# Shaping a minibinder against a DUF4166 protein

The target is a DUF4166 domain-containing protein from Xanthomonadales. Its binding site is a largely hydrophobic surface of helices, strands and loops that also carries positively charged arginines.

Target sequence: MNAPARLLFAALLGARFESLPPLVRAVHFRLGVQQLAGEVEVERGHGRLARLCAWATRLPPAGCGPIAVEIVATPGEERWTRRIANHAMPSRLWAGDGLLCERLGLVTFGFRLEVEAAALVWRVARVRVFGVPLPAAWFVAVTARETQQGDRYCFDVAAALPAAGLLVRYRGWLHVG

The starting 71-residue minibinder: NREKEMLYIMLRTIVDVAEEKEGDPEVREKAIRALEMIREIVDDLRKGYGDPDFDRLYERVEELLERLRSQ

Folding the sequences together gives this model.
């Protein structure tokens, strides 16, 4: 709690930050550069719309294997780069209107952060594509969950649309040191 | 039906943005790539639903691609 107003997730969550599992807090309570490694499984949807969405957000190919995550955190902004095989998935995160905003390629999300049964959950409140807003109700099946199981930080990110079904799911774990 | 309407609005919105930004060279290559993918999707949908809105959207996409590629 030493610098909650300086750290993006702590500022957005306020007192709820303290209710998160220790490793989830550790990932989000560090300024500067953080390097994390672990394992991931990526599932991809197969339709033409799923391929368009994957292109627009620079999603990795399907498969299982190692993941590396670099987090560069400054006050009010973080840059995350997930690397799966030779595929980099960079994103920029910041706070806006009480939401966690994330730019992934051509898409910008605004997420409401929630704490559910000791999990950090990201739920879509806004979506913009090329700067144009889309109805958030279409994106209710786009979520991210962060948890702790034993000594592992675990993540589960899923995106699906009503008309297209699953677009992507990637889940796995990271060592937090 | 609601699925068809959502698909139409989503695809039309992207086409509208690409057309609005037709004169922006920084967006041009991405717009061409997006429209090529959208053309395939709309072609499937117009054949599957038989709704003339998708026929008109297909024609818009074809015309916009021709204009963008000729610049």
């Amino acid at each position: 709690m030493n610098a909650p107003a300086r750290l993006l997730f702590a500022a957005l969550l306020g007192a709820r930050f303290e209710s998160l599992p220790p490793l989830v807090r550790a990932v989000h309570f560090r300024l500067g550069v953080q390097q994390l490694a672990g394992e991931v499984e990526v599932e991809r949807g197969h339709g033409r719309l799923a391929r368009l969405c994957a292109w627009a957000t620079r999603l990795p190919p399907a498969g299982c294997g190692p993941i590396a995550v670099e987090i560069v955190a400054t006050p009010g902004e973080e840059r995350w780069t997930r690397r799966i095989a030779n595929h980099a998935m960079p994103s920029r995160l910041w706070a806006g209107d009480g939401l966690l905003c994330e730019r992934l390629g051509l898409v910008t999300f605004g997420f409401r952060l929630e704490v559910e049964a000791a999990a950090l959950v990201w739920r879509v409140a806004r979506v913009r594509v090329f700067g144009v807003p889309l109805p958030a109700a279409w994106f209710v099946a786009v979520t991210a969950r962060e948890t702790q199981q034993g000594d592992r930080y675990c993540f589960d990110v899923a995106a699906a649309l009503p008309a297209a079904g699953l677009l992507v799911r990637y889940r796995g774990w990271l060592h937090v040191g | 039906n609601r699925e068809k309407e959502m698909l139409y609005i989503m695809l039309r919105t992207i086409v509208d943005v690409a057309e609005e930004k037709e004169g922006d060279p920084e967006v041009r290559e991405k717009a061409i790539r997006a429209l090529e993918m959208i053309r395939e999707i709309v072609d499937d949908l117009r054949k599957g639903y038989g709704d003339p809105d998708f026929d008109r959207l297909y024609e818009r996409v074809e015309e916009l691609l021709e204009r963008l590629r000729s610049q």

The binder's first helix lies against target F130, V132, L134, W138 and the loop around P162 and A163. Its second helix meets target R48, L49, R51, L52, W55 and L106.

All structures and outcomes here come from computation, and no affinity has been measured. Each candidate alters the binder in the best design so far, and its changes are carried forward only where stated.

## 1. K21R and M37V

Binder K21 grazes target F130, while binder M37 rests on target R51, L52 and W55. What follows from K21R with M37V?

Predicted affinity is far lower, and the binder cannot be placed reliably. Valine may be too short to replace methionine, but the two changes cannot be judged separately.

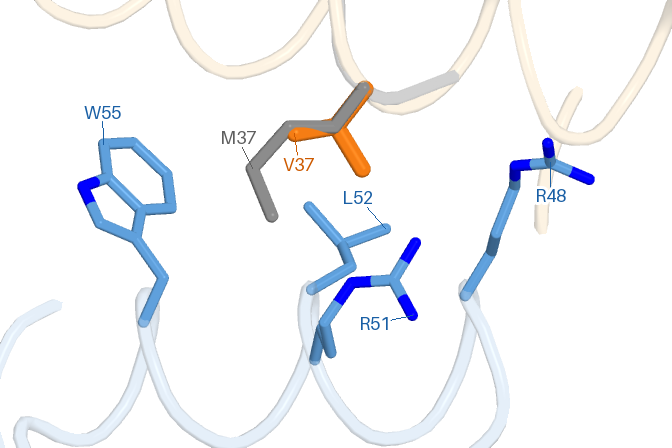
M37V, overlaid on the earlier pose, with the old side chain gray, the new one orange and target R48, R51, L52 and W55 blue. These views use one predicted model apiece and draw its polar contacts as dashes; the description keeps to bonds found in a majority of the models.

## 2. M37Q

How does M37Q fare, given that methionine here lies against target R51, L52 and W55?

Computed binding goes down, leaving the pose uncertain. Glutamine has roughly methionine's length but ends in a polar amide, which suggests that this patch needs hydrophobic character.

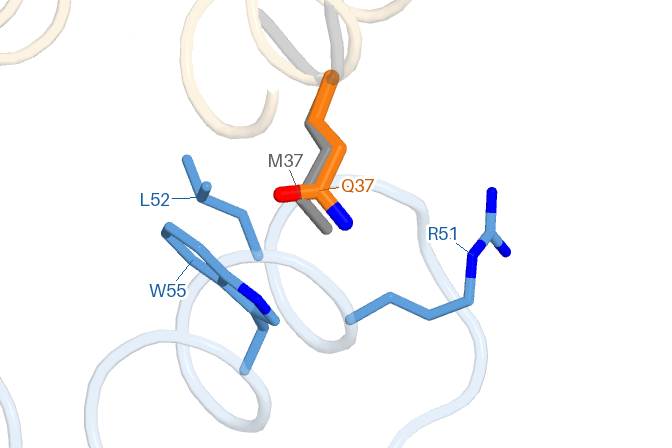
M37Q, overlaid on the earlier pose, beside target R51, L52 and W55.

## 3. A34Y and E40D

Binder A34 touches target W55, and binder E40 forms a salt bridge with target R48. What do A34Y and E40D do together?

They give much lower predicted affinity and no dependable pose. Tyrosine might crowd W55, the shorter aspartate might struggle to reach R48, or both.

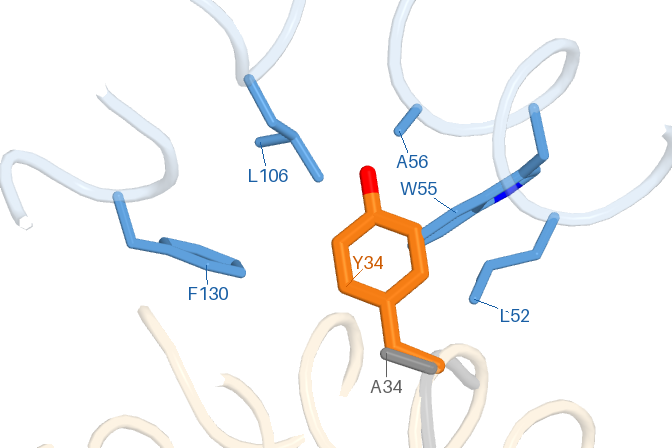
A34Y, overlaid on the earlier pose, among target L52, W55, A56, L106 and F130.

## 4. M6V and D44P

Binder M6 contacts target W138, P162 and A163, while binder D44 pairs with the charge of target R48. What comes of M6V with D44P?

Predicted affinity is lower, and the binder's placement is unclear. Proline cannot form a salt bridge and tends to disrupt helices, though valine's shorter reach could also contribute.

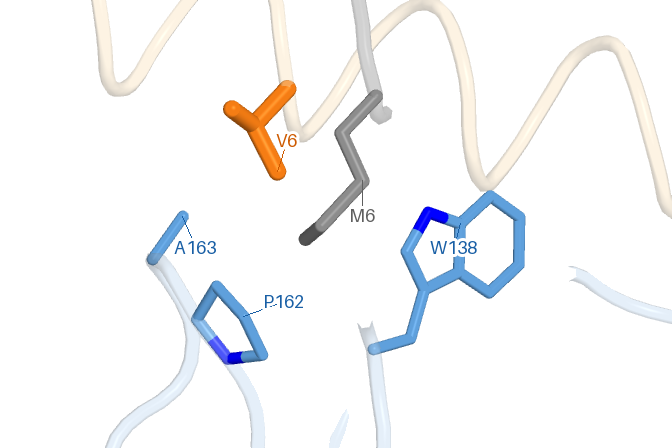
M6V near target W138, P162 and A163.

## 5. I41F

On the binder's second helix, I41 nestles against target R48, L49 and L52. What is the effect of I41F?

Computed binding goes down, and no trustworthy pose emerges. The side chain remains hydrophobic, so the likely difficulty is the size or shape of its rigid ring.

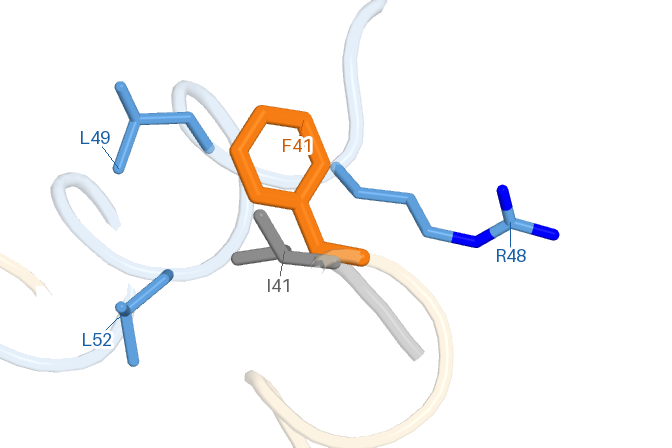
I41F, overlaid on the earlier pose, with target R48, L49 and L52.

## 6. K30D and R33K

Binder K30 touches target L106 and sits near the like charge of target R58, while binder R33 leans on target W55. How does the design respond to K30D and R33K?

Predicted affinity is far higher, and both changes are kept. D30 contacts target L106 and F130, and K33 stays on W55. Binder T13, V27 and D44 gain packing against target W138, F130 and R48, respectively, while binder M6 and I9 leave W138. Relief of repulsion with R58 is a plausible cause, although this candidate isolates neither change.

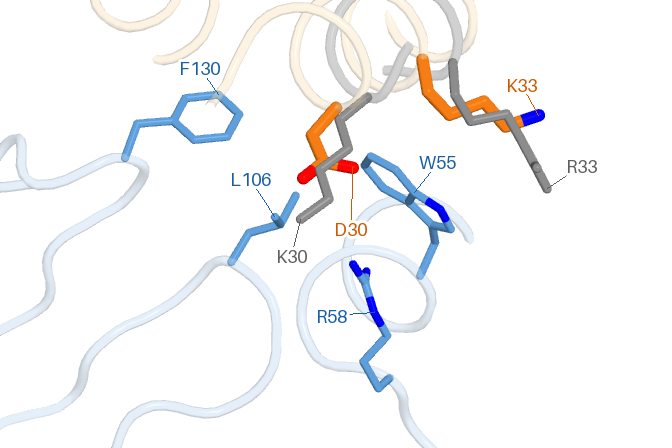
K30D and R33K with target W55, R58, L106 and F130.

## 7. K21F

Binder K21 now lies along target F130 and V132. Which way does K21F move the prediction?

Computed binding goes down sharply. Phenylalanine touches the same residues, so the contacts do not explain the drop. A hydrophobic neighborhood is no guarantee that an aromatic ring will suit it.

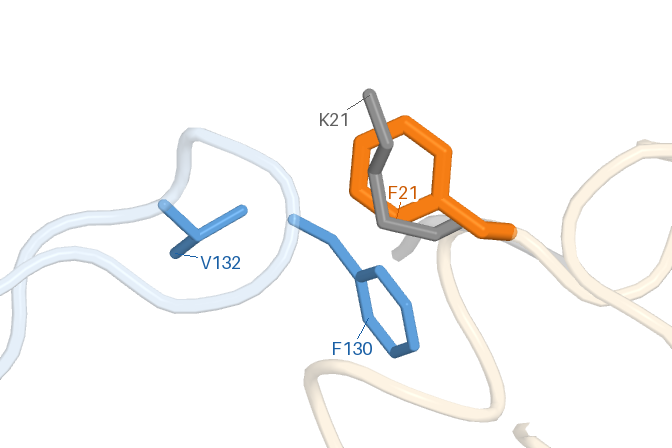
K21F beside target F130 and V132.

## 8. I38Y

What happens with I38Y, at a second-helix position where isoleucine meets target L52?

This candidate's predicted affinity is much lower, with no reliable placement on the target. A bulky ring with a polar hydroxyl may fit poorly where isoleucine packs against leucine.

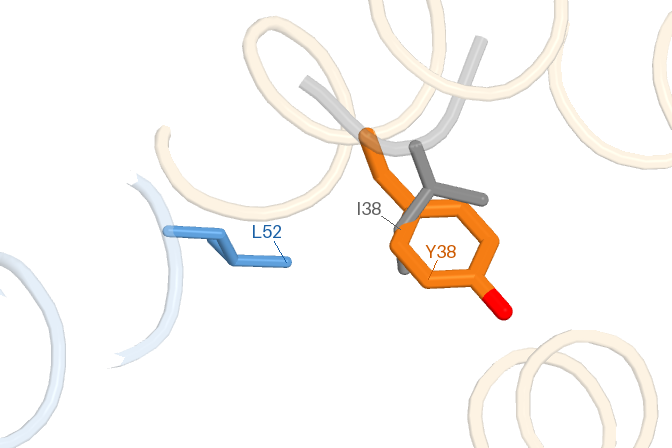
I38Y next to target L52.

## 9. D30V

Binder D30 sits against target L106 and F130, both hydrophobic. What does D30V bring?

Predicted affinity is lower, although valine keeps those contacts. Aspartate's negative charge may be useful near target R58 even without a direct salt bridge, or valine's branching may suit the helix poorly.

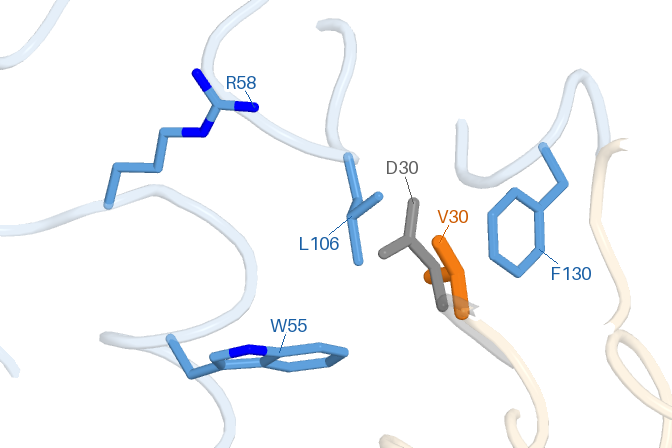
D30V among target W55, R58, L106 and F130.

## 10. D30E

What if the same aspartate, resting on target L106 and F130, is lengthened by one carbon through D30E?

Computed binding goes down steeply. E30 forms a salt bridge with target R58 and touches W55, but leaves L106 and F130. Binder I41 also loses target L49, while binder M6 and I9 regain target W138. The new charge pair apparently cannot make up for the rearranged packing.

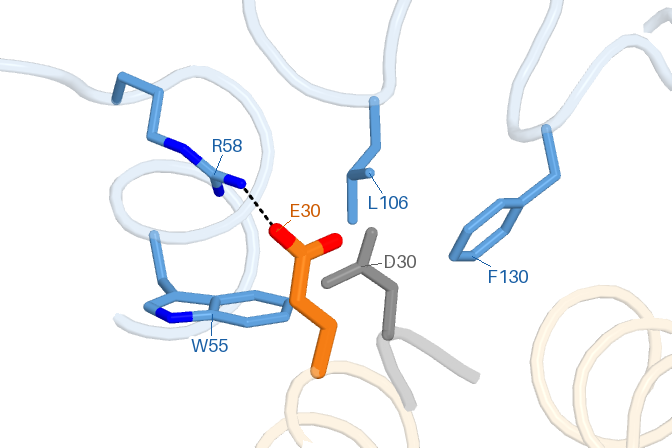
D30E among target W55, R58, L106 and F130.

## 11. V17I and M37V

Binder V17 contacts target F130 and V132, and binder M37 spans target R51, L52 and W55. How do V17I and M37V fare together?

The pair leaves predicted affinity far lower. I17 adds target V129 and binder I14 reaches target L134, but V37 retains only L52. Losing R51 and W55 is the likelier cause, since M37V also appears in candidate 1, though it is not tested alone.

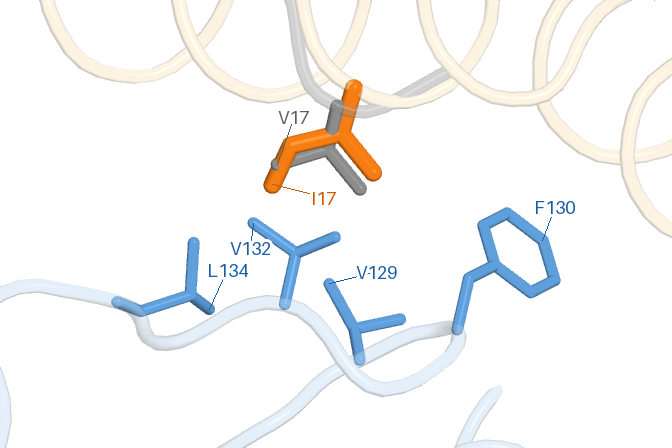
V17I with target V129, F130, V132 and L134.

## 12. V17W and K21W

Binder V17 and K21 both lie on target F130 and V132. What results from V17W with K21W?

Computed binding goes down a long way. W17 keeps only F130, and W21 finds no lasting partner. Contacts shift elsewhere too, with binder V27 losing F130 and binder D30 losing target L106. Two large rings a helical turn apart may force the binder to sit differently.

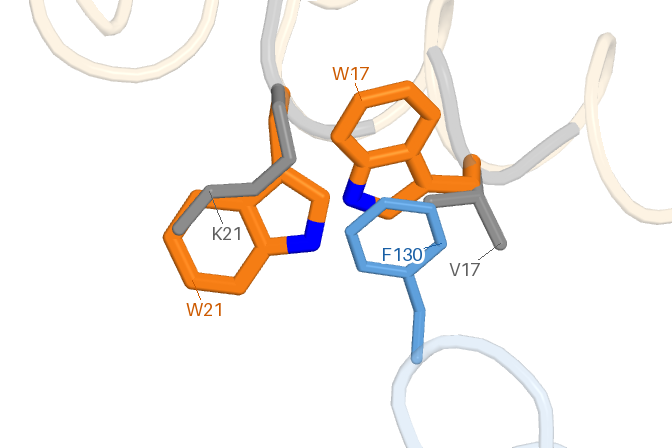
V17W and K21W near target F130, with the old binder overlaid on the new pose.

## 13. E3Y

Near the binder's N-terminus, E3 only brushes target A163. What does E3Y do?

Predicted affinity is much lower. Y3 settles against target P162 and A163, and binder M6 and I9 regain target W138, while binder T13 moves from W138 to V132. On the second helix, V27 and D44 lose their packing against target F130 and R48, respectively. The local gain may come at the expense of the overall fit.

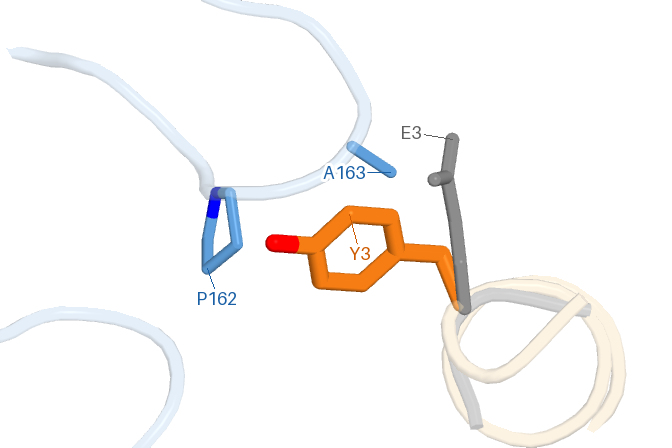
E3Y beside target P162 and A163, with the old binder overlaid on the new pose.

## 14. A31M

Binder A31 touches target F130 from the second helix. How does A31M affect the design?

Computed binding goes up, and the change is kept. M31 still contacts F130, and binder I14 gains target L134. Flexible, nonpolar methionine probably covers the aromatic ring more fully than alanine can.

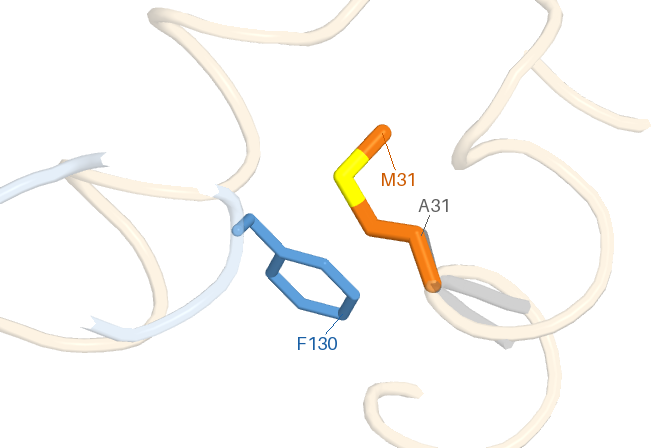
A31M next to target F130.

## 15. A34G

What follows from A34G, which removes the binder methyl group lying against target W55?

Predicted affinity is lower. G34 only skims target L52 and W55, while binder I14 and V17 lose target L134 and F130, respectively. Glycine likely leaves a gap and may loosen the helix.

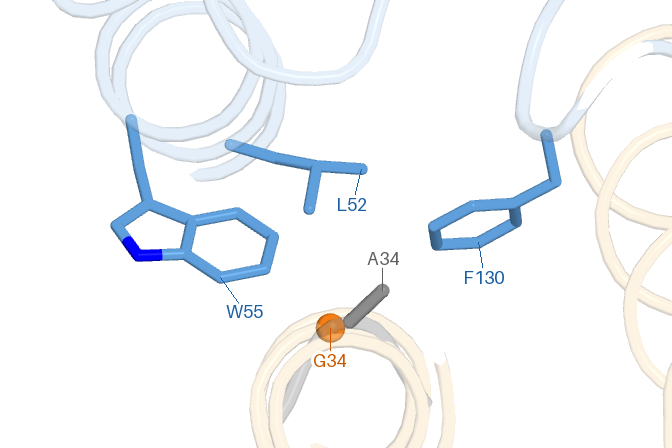
A34G with target L52, W55 and F130.

## 16. I41L and D44H

Binder I41 meets target R48, L49 and L52, and binder D44 forms a salt bridge with R48. Where do I41L and D44H lead?

Together they send computed binding down. L41 loses L52, and H44 stays against R48 with a hydrogen bond in place of the salt bridge. Either the reduced packing or the lost charge pair could be responsible.

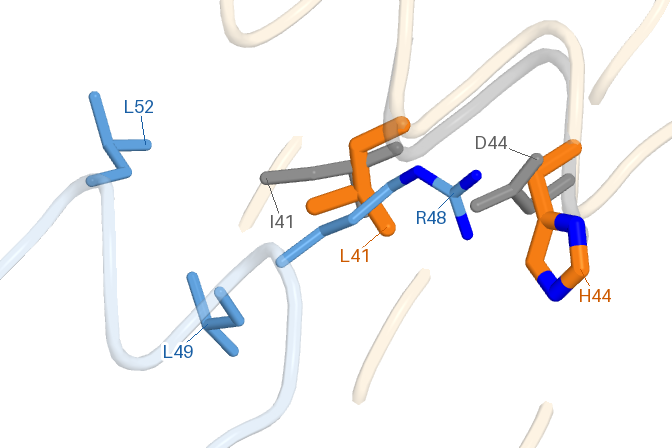
I41L and D44H beside target R48, L49 and L52.

## 17. E20T and K33R

Binder E20 touches target V132, and binder K33 rests on target W55. What is the effect of E20T with K33R?

Predicted affinity is essentially unchanged, and neither change is kept. T20 makes no consistent target contact, R33 remains on W55, and binder I14 loses target L134. Unless the changes offset each other, lysine and arginine serve similarly at position 33, which points tentatively to K30D as the main contributor in candidate 6.

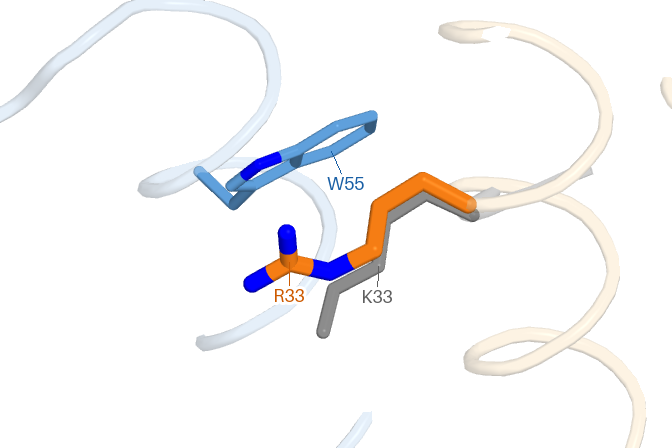
K33R next to target W55.

## What this target wants from a binder

The best design overall is candidate 14, carrying K30D, A31M and R33K. Its predicted affinity is far higher than the starting design's, and its interface is modelled with confidence.

Final sequence: NREKEMLYIMLRTIVDVAEEKEGDPEVREDMIKALEMIREIVDDLRKGYGDPDFDRLYERVEELLERLRSQ

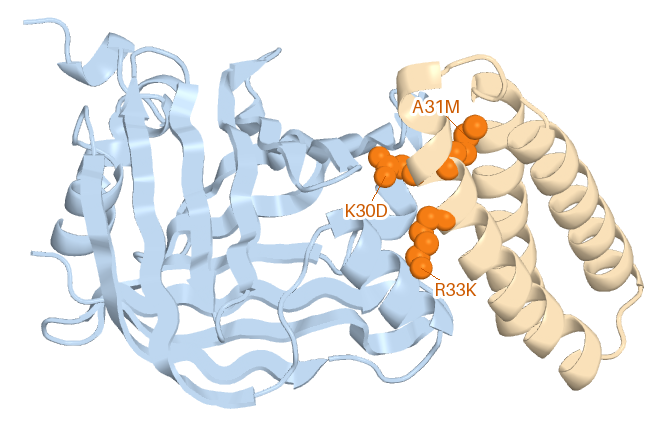
The final complex, with the target pale blue, the binder pale orange and the K30D, A31M and R33K side chains as orange spheres.

On the binder's second helix, the predictions favor a short acidic residue at position 30, beside target L106, and a flexible hydrophobic one at 31, against target F130. Along target L49, L52 and W55, they favor closely fitted nonpolar side chains: small A34, long M37, and branched I38 and I41. Binder E40 and D44 pair with target R48 and seem worth preserving, although each is changed only alongside another residue. Position 33 appears to accept lysine or arginine.

On the first helix, the predictions favor keeping V17 and K21 against target F130 and V132. Binder M6, L7, M10, T13 and I14 cover the target patch around L134, W138, P162 and A163, but their individual preferences remain largely untested.

The predictions disfavor new aromatic rings at the positions tried, a polar or shortened side chain at 37, glycine at 34 and probably proline at 44. An added contact or salt bridge can accompany lower predicted affinity, so each change is best judged by how both helices sit on the target.